Interviewer: The target is a type II toxin-antitoxin system PemK/MazF family toxin from Xanthomonadaceae: MSLTHHPKPGEIFYCKFPDEYMHGEMIKTRPVIVLSKQLTGRPRLVNIVPISMTPPDPVGPHHVLVGAAYMPKRLRDRAGDRWVKCDMIYTMSLDRLELVTGHRDARGKRTYDKGALPPALLREIRVAIASCLGIHGKLFVKDQELPLPKPVVGLVAPLEPVAAAG

The starting binder is a nanobody: QVQLQESGGGLVQAGGSLRLSCVASGRKLEGSQVVWFRQAPGKERKFVAAIRLDSSSVAESVKGRFTISRDNAKNTVHLQMNSLKPEDTAVYYCHSHDPALADGYWGKGTQVTVSS

The two are predicted to dock like this:
């Protein structure tokens, strides 16, 4: 079924790729991973990468193996590996995304399965994408501890103490 | 600094077995993708096997003969190579993804030579 809200990064959906075939492009309906949050000025667009159960040929360091446990339930039962093709980055309309259809429940009602990647795996995918784009070396600045915000004067009493005398 | 070190290579007769190890220092491999590649003289590097969390994959050419596994306590990934063939002769490299470094980390490689 169609999405009612913008998906979160790391969530997995079916994507209806365009029918038109060009050499090497994705066609048909395929599972994809959402990469982007809602885009300012383009709220109906999303960046994605596809998931394949066929290993890339050849497999390179840019391809990410994903555990079946992170897949929607219907996709866990199929044999084969799951590979994220980090070199195949697409911008798609949310209208092309659908929830993965689950099994019917005991009442015959269609259920829907969600899969989502943990943050660490999504970060590895993003790093692999950066490498495919020719971005090399360190991608993230090591977080520095930021000072705590000072109280806003006139709203609440200032917090004590801002810094201890050494 | 992060370093990967391969070990366990050597000379073995066809039909024999070897167990390669990739040990990391400077970061934990748990949760990271580790891939074994191999490169024969004059050839391009080729995929051999990958592991990430509880999932693994092997190249078709080694399926049923090679098994990849991880020992998180020792921060080590292993490649068990059985029923070795002369065409398995190559330098074997391990590669680890890093959530903050594009290209990740490569080991220096270990030589495997399988004699007829």
């Amino acid at each position: 079924m169609s999405l009612t809200h913008h998906p979160k990064p790391g969530e997995i959906f079916y994507c209806k790729f365009p029918d038109e075939y060009m050499h090497g492009e994705m066609i048909k309906t395929r599972p994809v991973i959402v990469l982007s949050k809602q885009l300012t000025g383009r709220p109906r667009l999303v960046n994605i990468v596809p998931i394949s159960m066929t290993p890339p040929d050849p497999v390179g360091p840019h391809h990410v193996l994903v555990g079946a446990a992170y897949m929607p339930k219907r996709l866990r039962d199929r044999a084969g590996d799951r590979w994220v093709k980090c070199d195949m980055i697409y911008t798609m309309s949310l209208d092309r995304l659908e929830l993965v259809t689950g099994h019917r429940d005991a009442r015959g009602k269609r259920t829907y399965d969600k899969g989502a990647l943990p943050p660490a795996l999504l970060r590895e995918i993003r790093v692999a994408i950066a490498s495919c784009l020719g971005i090399h070396g360190k991608l993230f600045v090591k977080d520095q501890e930021l000072p705590l915000p000072k109280p806003v004067v006139g709203l609440v009493a200032p917090l004590e103490p801002v810094a201890a005398a050494g | 600094q992060v370093q990967l070190q391969e070990s366990g290579g050597g000379l073995v007769q066809a039909g024999g077995s070897l167990r390669l190890s990739c040990v990391a220092s400077g970061r934990k491999l748990e949760g990271s993708q580790v891939v074994w590649f191999r490169q024969a003289p004059g050839k391009e590097r080729k995929f051999v096997a990958a592991i990430r969390l509880d999932s693994s994959s092997v190249a078709e050419s080694v399926k049923g003969r090679f098994t990849i596994s991880r020992d998180n306590a020792k921060n080590t990934v292993h490649l068990q190579m059985n029923s070795l063939k002369p065409e398995d002769t190559a330098v074997y490299y391990c590669h680890s993804h890093d959530p903050a470094l594009a290209d990740g980390y490569w080991g220096k490689g270990t030589q495997v030579t399988v004699s007829s």

Where do they meet?

Designer: The nanobody's CDR2 loop lies against target L65, D81, W83 and L121, while CDR3 reaches target E124, S131 and H136. Binder Q33 hydrogen-bonds to the backbone of target H63 and L65, and framework residues cover target V59 and P61. Numbering is sequential along each chain, not an antibody scheme. The structures are computed, so every effect on binding is a prediction rather than a measurement.

Interviewer: What does the first trial, D103H in CDR3, do?

Designer: Predicted binding is unchanged. The aspartate hydrogen-bonds to target H136, which the histidine only grazes. That bond seems dispensable, though contacts also rearrange around binder H97. The starting sequence remains the working design.

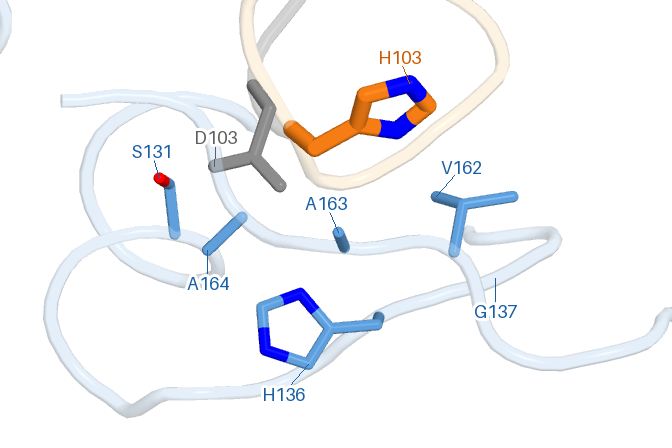
D103H near target S131, H136 and G137, with the old side chain gray, the new one orange and target residues blue. These views use one predicted model apiece and draw its polar contacts as dashes; some don't hold up in repeat predictions, and the text doesn't count them.

Interviewer: And R52F/S57H in CDR2?

Designer: That pair reduces predicted binding. Phenylalanine keeps the arginine's contacts with target L65 and L121 and adds V64 and E124. Histidine, like the serine, hydrogen-bonds to target D81. The contacts don't readily explain the decline, and neither change is kept.

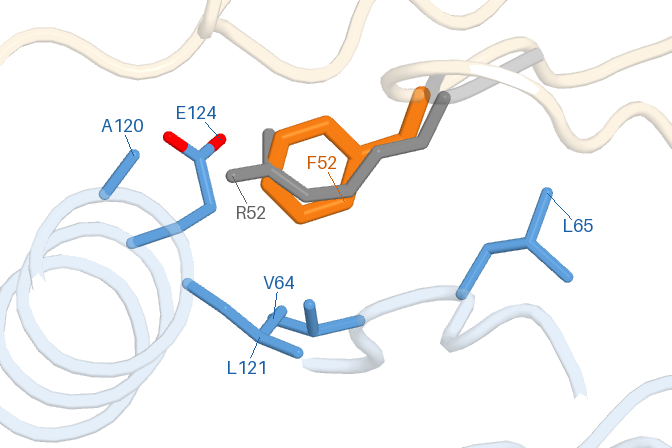
R52F beside target V64, L65, L121 and E124.

Interviewer: What about D98E in CDR3?

Designer: It leaves predicted binding about the same. Either acid only brushes target V127, so the extra length apparently has little to act on. The working design stays as it is.

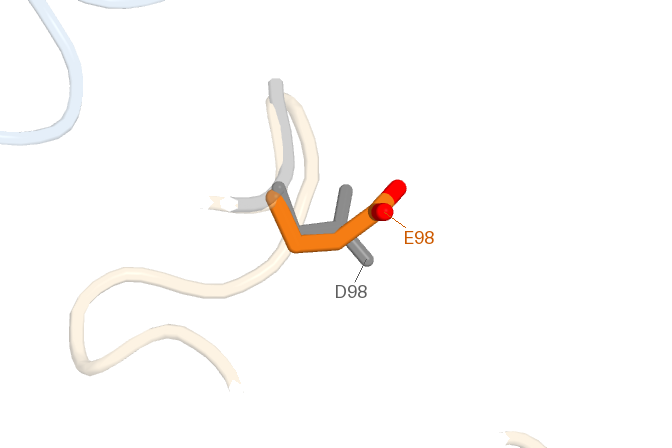
D98E, with no target residue near enough to be drawn.

Interviewer: How does R52H/L53Y fare in CDR2?

Designer: Predicted binding is improved. Where the arginine rests against target L65 and L121, histidine hydrogen-bonds to the L65 backbone and to E124. Leucine hardly reaches the target, but tyrosine lies against target L121 and also bonds to E124, while binder H97 lets go of that glutamate. Neighboring donors plausibly suit the carboxylate, though neither change can be credited alone. Both enter the working design.

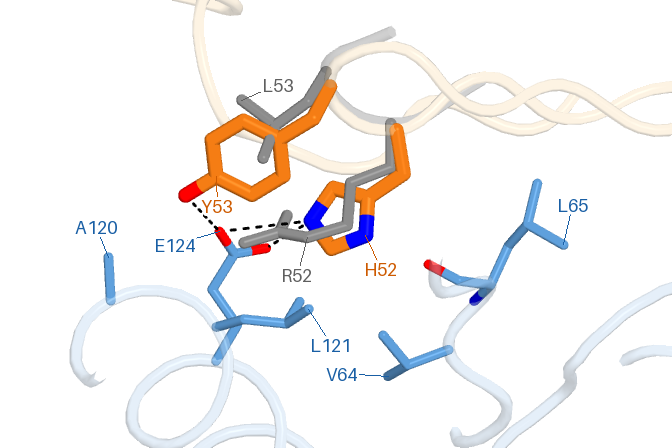
R52H/L53Y with target L65, L121 and E124, the old binder laid onto the new pose.

Interviewer: What happens with S55A, in the same loop?

Designer: It improves predicted binding. Serine touches target L65 and hydrogen-bonds to the G67 backbone. Alanine gives up that bond and sits against target L65 and V66. The pose shifts, bringing binder F47 onto target P55 and binder P99 onto target E124. A methyl group probably suits this nonpolar patch better than a hydroxyl, which is costly to strip of water. S55A is carried forward.

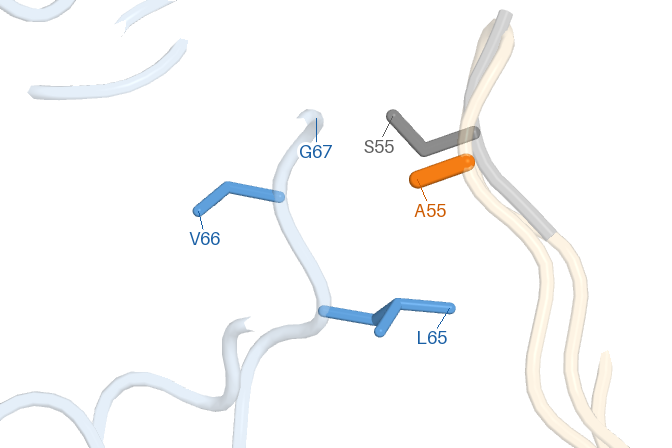
S55A next to target L65, V66 and G67.

Interviewer: And A50T/Y53F/D98R, across CDR2 and CDR3?

Designer: Predicted binding is sharply reduced. Binder position 50 still meets target W83, and position 98 has no stable partner either way. Phenylalanine keeps target L121 but lacks the hydroxyl that bonds to E124, and binder H52 loses its bond to that glutamate too. That is a likely cause, although the other changes may contribute. All three are dropped.

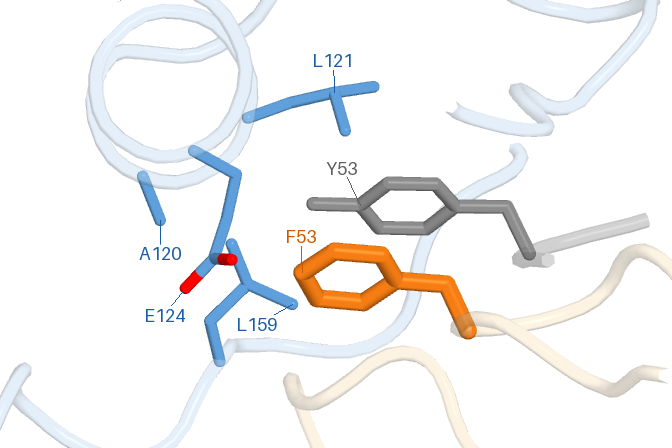
Y53F near target A120, L121 and E124.

Interviewer: What comes of A55Y/S57R in CDR2?

Designer: A large reduction in predicted binding. Tyrosine contacts target V66 and G67, leaving the alanine's place on L65. Arginine forms a salt bridge with target D81 but loses the serine's contact with W83. In the shifted pose, binder A50 also leaves target W83, and binder Y53 loses its bond to target E124. The added bulk may unseat the loop, and the pair is discarded.

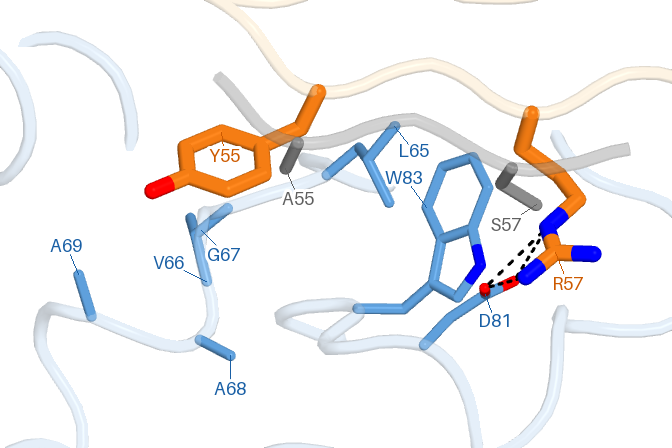
A55Y/S57R among target L65, V66, G67, D81 and W83.

Interviewer: How about V58Y in CDR2 with A100L/A102Q in CDR3?

Designer: Predicted binding holds level. Glutamine settles against target S131 and H136, which the alanine only skims. The new tyrosine and leucine make glancing contacts, from positions that had little or none. Larger side chains seem to add little here, so the working design stands.

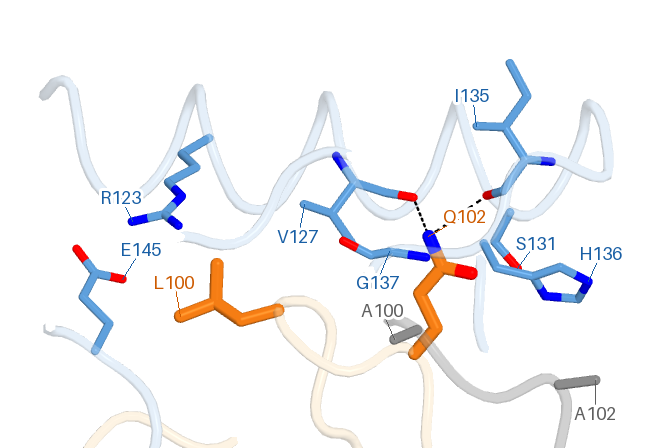
A100L/A102Q near target R123, V127, S131 and H136, the old binder laid onto the new pose.

Interviewer: What does H52M/S57Y do in CDR2?

Designer: It greatly reduces predicted binding. Methionine touches target L65, L121 and E124 without the histidine's hydrogen bonds. Tyrosine reaches target P55 but loses the serine's bond to D81. The pose moves, and binder Y53 no longer bonds to target E124. Extra packing apparently cannot replace these polar links. Neither change stays.

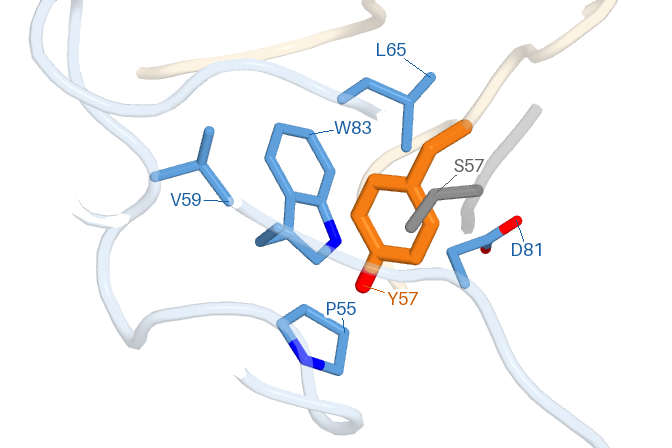
S57Y with target P55, L65, D81 and W83.

Interviewer: And Y53F/S57N/P99S, spanning both loops?

Designer: Predicted binding is reduced. Phenylalanine again forfeits the bond to target E124, while asparagine keeps the serine's partners. At binder position 99, serine trades proline's contacts with target E124, V127 and A128 for R123. The pose shifts too, so the cause cannot be narrowed to one change. The set is left behind.

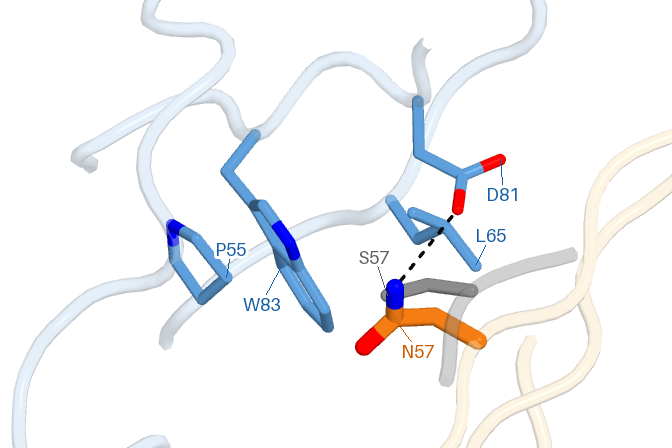
S57N beside target L65, D81 and W83.

Interviewer: What about A55I/S57D in CDR2?

Designer: Predicted binding is strongly reduced. The model finds no reliable placement for this variant, so its contacts are unknown. Isoleucine might crowd the alanine's spot on target L65 and V66, and aspartate might repel target D81, the serine's partner. The working design keeps A55 and S57.

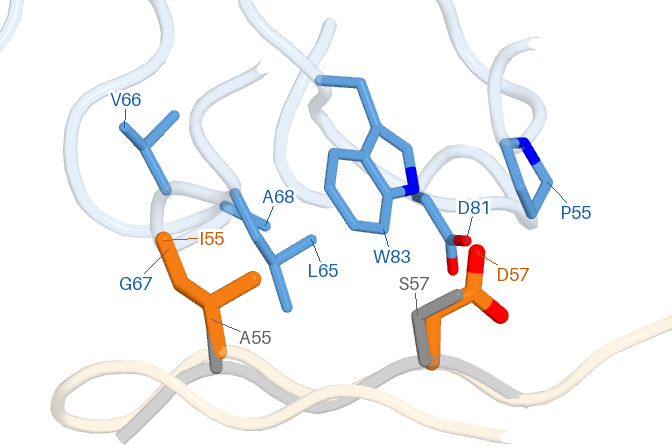
A55I/S57D laid onto the earlier design's pose, with target L65, V66, D81 and W83.

Interviewer: How does S32D in CDR1 fare with P99I/A102V in CDR3?

Designer: Predicted binding is essentially unchanged. Isoleucine contacts target V64 and E124, where proline meets E124, V127 and A128. Binder position 32 has no lasting contact before or after, and position 102 stays marginal. None of these is adopted.

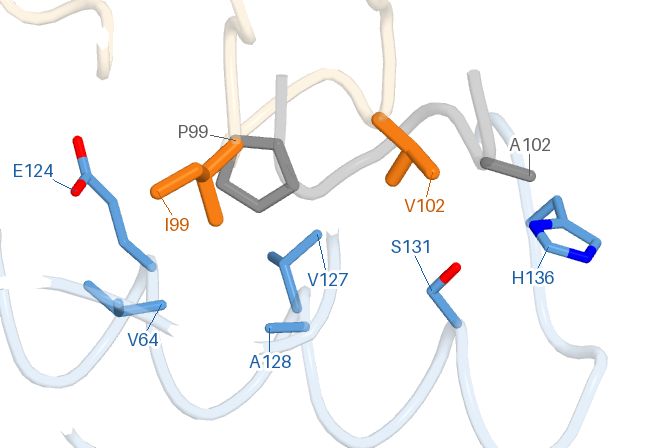
P99I/A102V near target V64, E124, V127 and S131.

Interviewer: And K28V/S57N/D98T, one change in each CDR?

Designer: Together they reduce predicted binding steeply. Binder position 28 stays free of stable contacts, and threonine merely brushes target V127. Asparagine keeps the bond to target D81, but the pose shifts, parting binder F47 from target P55 and binder A50 from target W83. Both trials containing S57N show those losses, which casts suspicion on it without isolating it. Binder Y53 also loses its bond to target E124. Nothing is kept.

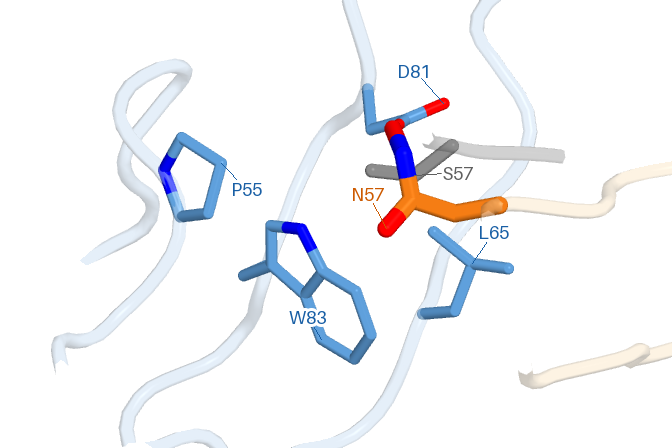
S57N among target P55, L65, D81 and W83.

Interviewer: What about K28S/S56T/P99I, also one in each CDR?

Designer: This combination improves predicted binding. Isoleucine again exchanges target V127 and A128 for V64 while keeping E124. Binder position 28 still has no stable partner, and position 56 still grazes target L65 and D81. As the pose shifts, binder S57 gains a hydrogen bond to target W83, and binder H97 loses one to the target P61 backbone. P99I also appears in a neutral trial, so the source of the gain is unclear. All three join the working design.

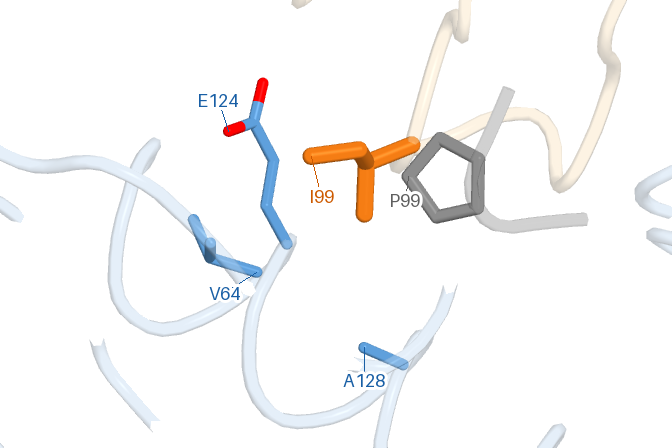
P99I with target V64, E124 and A128, the old binder laid onto the new pose.

Interviewer: What does H52W do in CDR2?

Designer: Predicted binding is greatly reduced. Tryptophan lies against target L65, V66 and L121 but loses the histidine's bonds to the L65 backbone and E124. The pose shifts, breaking the bonds from binder Y53 to target E124 and from binder S57 to target W83. This single change suggests that a compact, hydrogen-bonding ring matters more here than surface area. H52 stays.

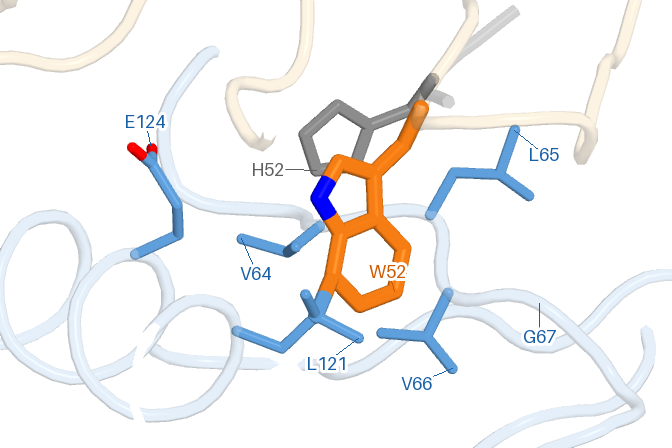
H52W beside target L65, V66, L121 and E124.

Interviewer: Which design is best overall?

Designer: The one carrying K28S/R52H/L53Y/S55A/S56T/P99I, whose predicted binding is greatly improved over the start: QVQLQESGGGLVQAGGSLRLSCVASGRSLEGSQVVWFRQAPGKERKFVAAIHYDATSVAESVKGRFTISRDNAKNTVHLQMNSLKPEDTAVYYCHSHDIALADGYWGKGTQVTVSS

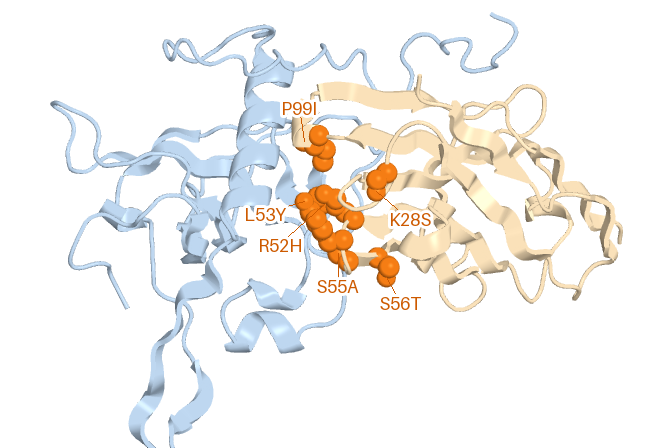
The final complex, with the target pale blue, the binder pale orange and side chains that differ from the start as orange spheres.

Interviewer: So what does this target want from a binder?

Designer: The predictions favor a closely fitted CDR2. That means histidine at 52 and tyrosine at 53 bonding to target E124, a small nonpolar alanine at 55 against target L65 and V66, and serine at 57 bonding to target D81 and W83. Around that core, binder Q33 holds the target strand's backbone, binder F47 and A50 cover target W83, and binder I99 offers a nonpolar surface to target V64.

They disfavor large hydrophobic residues at binder position 52, removing the hydroxyl at 53, bulk at 55 and larger or charged replacements at 57, though of these only H52W appears alone. Changes at binder positions 98, 100, 102 and 103 show no predicted benefit. Added contact tends not to help when it costs CDR2 its hydrogen bonds to target E124.